The binder covered a patch on a chitin-binding type-4 domain-containing protein from Agaricomycetes fungi. That surface combined a short helix and loops bearing exposed leucines and a valine, strands carrying aromatic side chains, and a polar turn. The binder was a helical miniprotein of 63 residues.

Target sequence: MFTKCFLITALAAIGASAHGVVTTPTPRGTGSTHKAACGAAVAKKLTDDLTGPIENSLAVVDSSTTDACNLLQCRGFTYADNKAKVQTYSVGDVVDFEIDLVAHHTGYANVSVIDLASNTAIERLFTWPVYADSTLGPSKWPKNDTEFSVTIPDVSSECATAGACAIQWFWYATENSQTYESCVDFVIG

Starting binder: DFIEFLKELLKEEEEKSKKSKKANPIIILLRYFIELDGMIDDDDKETAIERYKERFKKLLKKQ

This is the structural model for those sequences.
């Protein structure tokens, strides 16, 4: 009797786990600029679970959250905190990506070169019309949901200075209206 | 609609914030939803808008 209750509780706890993040190449993370811009509560929510939806931070926005907190650019993580992680690429380089996709919630995703000043996509590098399909069992999950490659396009005029561009993995889980982002800083050299 | 209402409200809150020189967390929430609306596909916007309305109602009750 208690064994069935314990298993149900354990399954519910596993299902409450967070959802996804880029692990390769090395993505942006938190730092002092992120904490100052977004405030302690938002920054903590976004950092305690790197795989969780950005929307979880909205519940803890407070008066310490400033206009410099750009939640829909790289999860609010900043170039200033991540200068040591900037990748140097050449046009035509093939860059391998790995995603830790912890829980499946059906939506769509893309990988794009983002102009950081305008927060707009310059080039779309990869697109999933259906991503993290929750109707599939594990044996049916597409490999390229979590392991794929992109080719660096000719963005040499836009991305010649570190801090101008990033590659952003964007996932919108339409199933529950949740947003996920991870960014890889790069420069064309 | 709702996104245009949020844009109008954002303008009003930005004017108040400039005069008071105080951080206003409502501005952050408004910018988030307005920007996200521009990032998602047209087919998904109606469902997203309904969920944003519910989130806004809950956040405004705490005010």
């Amino acid at each position: 009797m208690f064994t069935k209750c314990f298993l149900i509780t354990a399954l519910a706890a596993i299902g409450a786990s967070a959802h996804g993040v880029v692990t390769t190449p090395t993505p942006r993370g938190t730092g002092s600029t992120h904490k100052a811009a977004c405030g302690a509560a938002v920054a903590k929510k976004l950092t305690d679970d790197l795989t969780g939806p950005i929307e979880n931070s909205l519940a803890v926005v407070d008066s310490s959250t400033t206009d410099a907190c750009n939640l829909l650019q790289c999860r609010g993580f900043t170039y200033a905190d991540n200068k040591a992680k900037v990748q140097t690429y050449s046009v035509g380089d093939v860059v391998d990506f790995e995603i830790d996709l912890v829980a499946h919630h059906t939506g769509y995703a893309n990988v794009s070169v983002i102009d950081l000043a305008s927060n707009t996509a310059i080039e779309r590098l990869f697109t999933w019309p259906v991503y993290a399909d929750s109707t599939l069992g594990p044996s049916k999950w597409p490999k390229n949901d979590t392991e794929f490659s992109v080719t660096i396009p000719d963005v040499s005029s836009e991305c010649a200075t570190a801090g101008a561009c990033a590659i952003q993995w964007f996932w919108y889980a339409t199933e529950n209206s949740q947003t996920y982002e991870s960014c890889v800083d790069f420069v064309i050299g | 609609d709702f996104i245009e209402f949020l844009k109008e409200l954002l303008k009003e809150e930005e004017e108040k914030s400039k005069k008071s020189k105080k951080a206003n967390p409502i501005i952050i929430l408004l910018r988030y939803f307005i920007e996200l609306d521009g990032m998602i596909d047209d087919d998904d916007k109606e469902t997203a808008i309904e969920r944003y309305k519910e989130r806004f109602k809950k956040l405004l009750k705490k005010q």

Every structure and effect on binding described here was computed, not measured. Each round applied one or two mutations to the working design, meaning the best design so far.

## Round 1: L36I

The L36I variant was compared with the working design, and its predicted binding was better. In the binder's second helix, L36 had rested on target L72 and Y172. Isoleucine kept L72 and traded Y172 for T179, while binder Y52 gained a hydrogen bond to Y172. Branching nearer the backbone may have suited this hydrophobic site. L36I was carried forward.

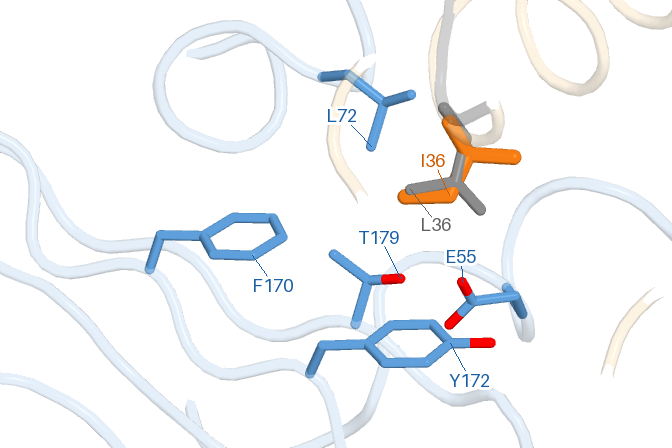
L36I beside target L72, Y172 and T179, with the old side chain gray, the new one orange and target residues blue. The close-ups each come from a single predicted structure, whose polar contacts are dashed; a bond that most other predictions lack is treated as absent in the text.

## Round 2: I28E and L59F

Predicted affinity after I28E and L59F fell sharply, and no reliable pose emerged. Binder I28 had lain against target V61 and T65, and binder L59, in the third helix, against target L58 and A59. A charge on a largely nonpolar surface or an oversized ring could each have been responsible.

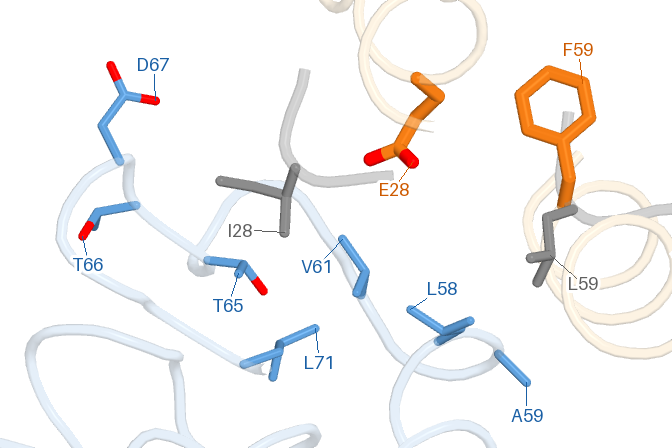
I28E and L59F laid onto the earlier pose, near target L58, A59, V61 and T65.

## Round 3: R51S

R51S, in the third helix, was predicted to strongly disfavor binding. Arginine had hydrogen-bonded to target S177 and the backbone of T174 and E175, and leaned on N176. Serine kept only the S177 bond, apparently too short to span this polar turn.

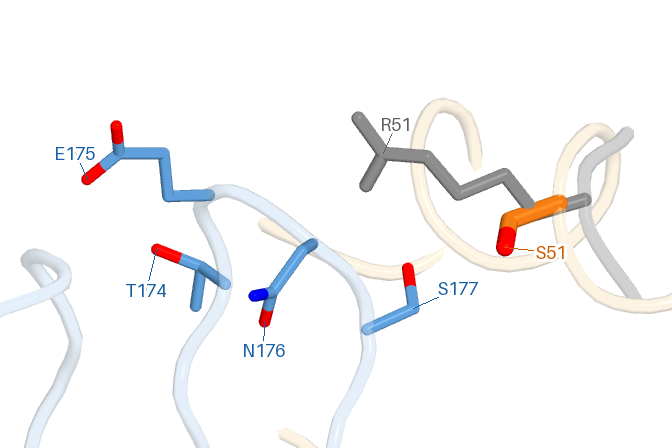
R51S beside target T174, E175, N176 and S177.

## Round 4: R31V and D41L

The variant with R31V and D41L was judged far worse in modelled binding, and could not be placed with confidence. Binder R31 had formed a salt bridge with target D67, which valine cannot do, while loop residue D41 had contacted target Y108. Neither mutation could be blamed alone.

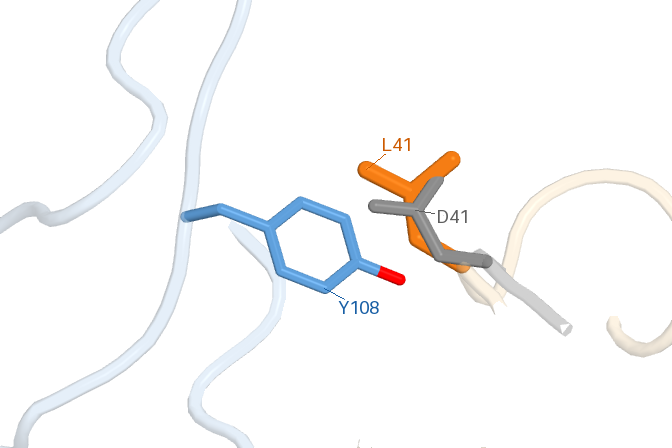
D41L laid onto the earlier pose, beside target Y108.

## Round 5: L29N and I40V

After L29N and I40V, expected affinity was greatly reduced, with no dependable pose. Binder L29 had covered target L58 and V61, and I40 had touched target Y172. One mutation added polarity and the other removed a carbon, so either may have weakened hydrophobic packing.

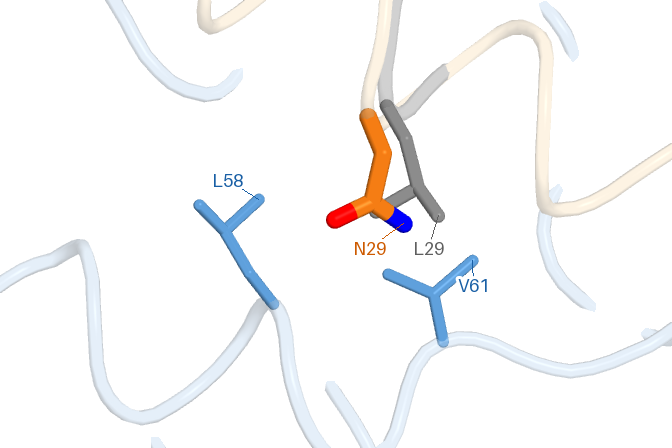
L29N beside target L58 and V61.

## Round 6: D41F

D41F was predicted to disfavor binding. Like aspartate, phenylalanine lay against target Y108 and bonded to it through the backbone. Elsewhere, binder I36 gained packing and Y52 lost some, so the contacts did not explain the decline.

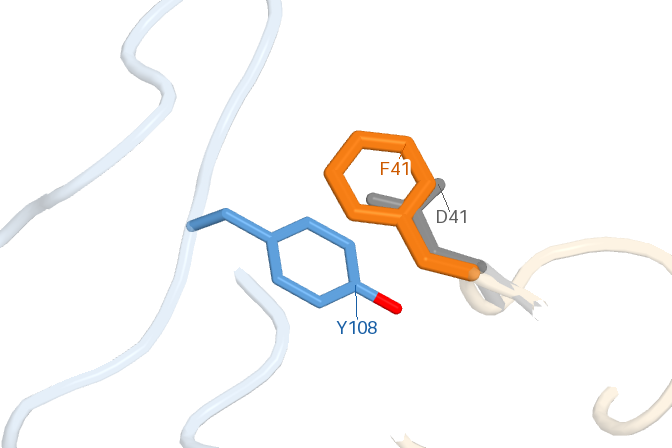
D41F beside target Y108.

## Round 7: A23N

The A23N variant surpassed the working design in predicted binding. In the loop before the second helix, alanine had only grazed target S63. Asparagine hydrogen-bonded to the S63 backbone and rested against S63 and T66. Its longer, polar side chain seemed well matched to a loop rich in serine and threonine. A23N was kept.

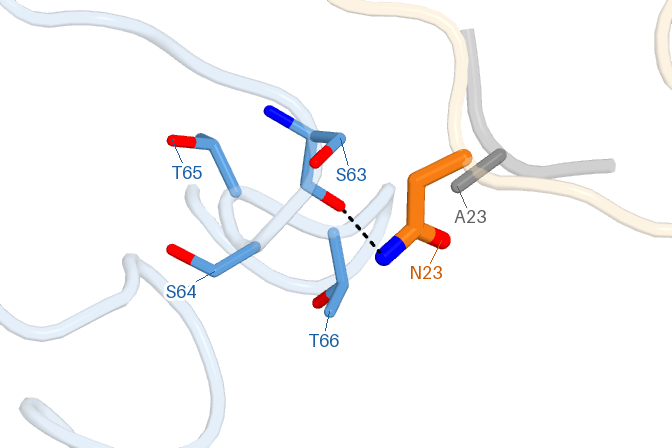
A23N beside target S63, S64, T65 and T66.

## Round 8: M39E and R51A

Computed affinity after M39E and R51A dropped steeply. Binder M39 had bridged target L72 and F170; glutamate kept F170 and added a backbone hydrogen bond to Y108, but lost L72. Alanine at binder position 51 gave up all of arginine's hydrogen bonds. Both losses plausibly contributed.

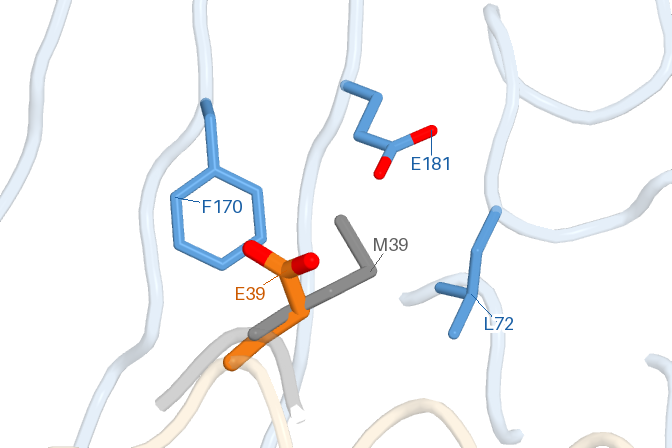
M39E beside target L72, F170 and E181.

## Round 9: I28F and Y32F

Together, I28F and Y32F in the second helix were predicted to favor binding. F28 retained target V61 and T65 and reached on to C69 and L71. F32 lost tyrosine's hydrogen bond to target E55, but still lay against E55, L58 and L72 and added I54 and L71. The rings probably covered this hydrophobic patch more fully, though their separate contributions were unknown. Both joined the working design.

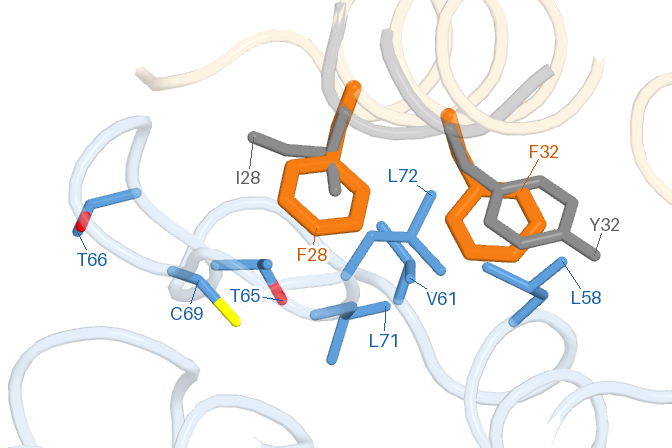
I28F and Y32F among target L58, V61, T65, C69, L71 and L72.

## Round 10: R51Y

The R51Y variant was judged far worse in predicted binding. Tyrosine still lay against target N176 and S177 and bonded to the E175 backbone, but the bonds to T174 and S177 disappeared. Binder R55 also lost its hold on the turn. Bulk apparently could not replace arginine's multiple hydrogen-bond donors.

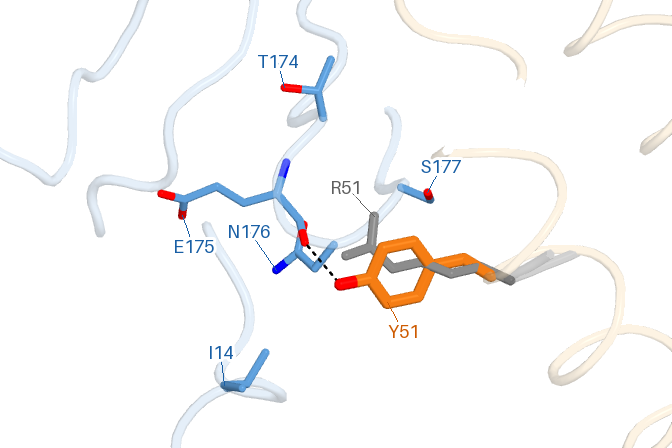
R51Y beside target T174, E175, N176 and S177.

## Round 11: E35K

Expected affinity after E35K was about the same. In the second helix, lysine exchanged glutamate's hydrogen bond to target N119 for one to N70 and stayed against L72. Either charge seemed acceptable on a long side chain with a polar partner. The working design retained E35.

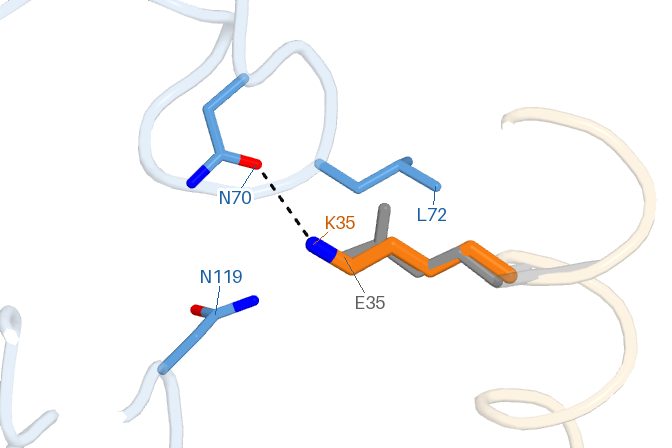
E35K beside target N70, L72 and N119.

## Round 12: I40E

I40E, in the loop after the second helix, was predicted to disfavor binding heavily, leaving no credible pose. Isoleucine had rested on the ring of target Y172, where a carboxylate would probably be costly to shield from water.

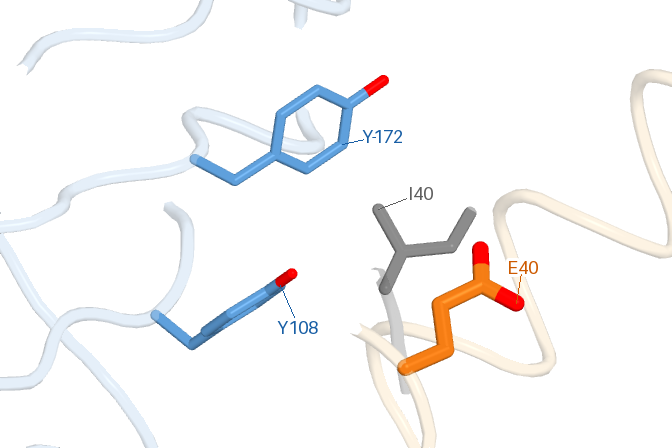
I40E near target Y108 and Y172.

## Round 13: R51A

R51A on its own was judged worse in modelled binding. Alanine merely brushed target S177, losing arginine's bonds to the turn. The decline was milder than with serine or tyrosine, a difference the contacts did not explain.

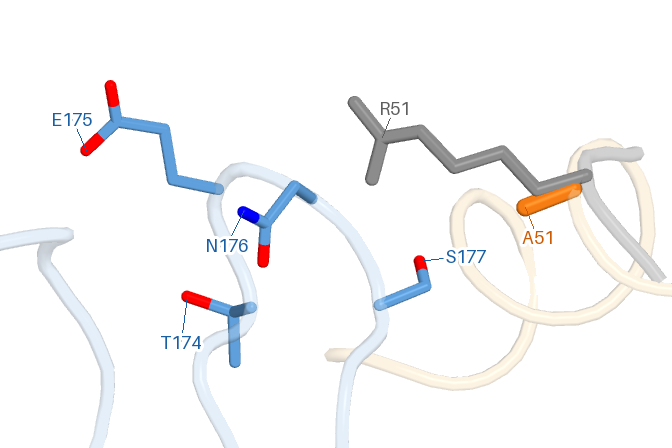
R51A beside target T174, E175, N176 and S177.

## Round 14: M39N

Predicted affinity after M39N was reduced. Methionine, at the end of the second helix, had packed against target L72 and F170, whereas asparagine made only glancing contact with L72 and Y108. It was probably too short and polar for the site.

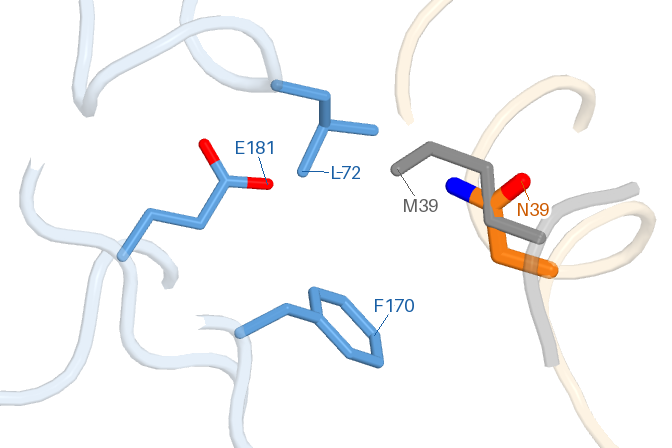
M39N beside target L72, F170 and E181.

## Round 15: L59A

L59A was expected to weaken binding. The binder's leucine had covered target L58 and A59, but alanine scarcely reached L58. This suggested that the third helix supplied useful hydrophobic contact too.

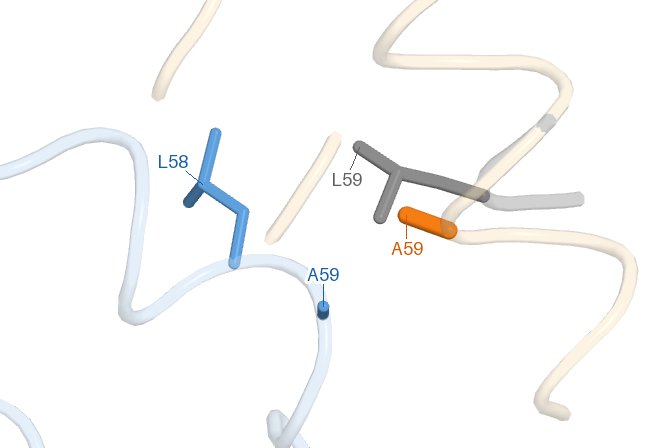
Binder mutation L59A beside target L58 and A59.

## Round 16: F32L and I36V

The variant with F32L and I36V fell far below the working design in computed binding. L32 kept target L58 and L72 but lost I54, E55 and L71. V36 kept target L72 and Y172 but lost T179. Both side chains stayed hydrophobic, so their combined loss of volume was the likely problem.

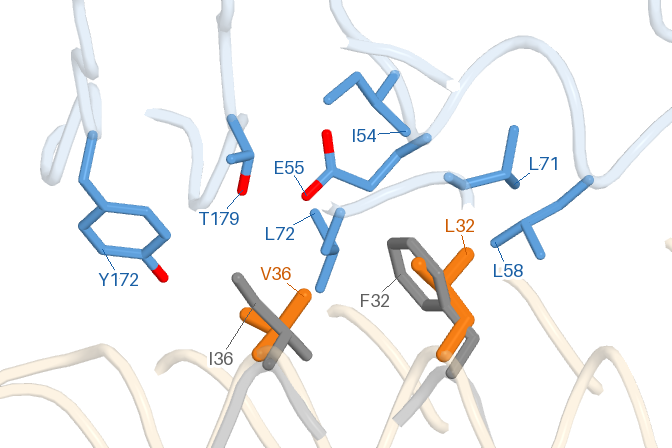
F32L and I36V among target I54, E55, L58, L71, L72, Y172 and T179.

## Round 17: F28E

Predicted affinity after F28E was greatly reduced, and the binder had no trustworthy pose. The ring had spanned target V61, T65, C69 and L71. As the I28E pair in round 2 had hinted, this largely nonpolar patch seemed a poor home for a negative charge.

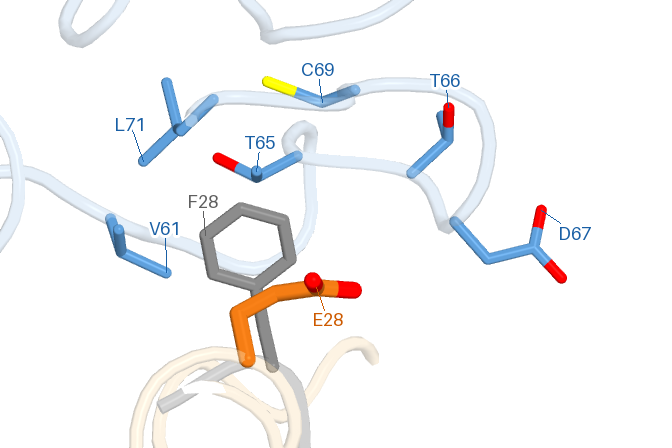
F28E laid onto the earlier pose, near target V61, T65, C69 and L71.

## What the predictions favored

The best design came from round 9 and carried A23N, I28F, Y32F and L36I. It had a confidently modelled interface and was predicted to bind far better than the starting design.

Final binder: DFIEFLKELLKEEEEKSKKSKKNNPIIFLLRFFIEIDGMIDDDDKETAIERYKERFKKLLKKQ

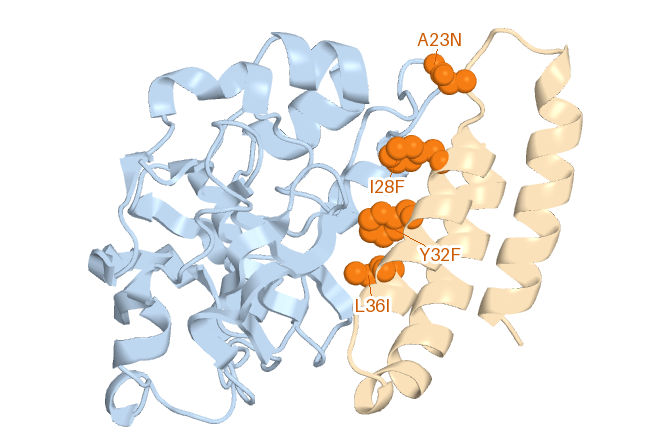
The final complex, with the target pale blue, the binder pale orange and side chains that differ from the start as orange spheres.

The predictions favored ample hydrophobic cover for target I54, L58, V61, L71, L72, F170 and Y172. On the binder, that meant phenylalanines at 28 and 32, isoleucines at 36 and 40, methionine at 39 and leucine at 59. Binder L29 also packed there, though it was never changed alone.

Around that core, they favored side chains able to hydrogen-bond to the target's backbone: binder N23 at the S63 loop, and binder R51, alongside R55, at the turn from T174 to S177. Binder position 35 accepted glutamate or lysine, while aspartate was preferred to phenylalanine at 41. The changes to avoid, by these predictions, were acidic residues at binder positions 28 and 40, smaller or more polar side chains in the hydrophobic core, and the loss of arginine at 51.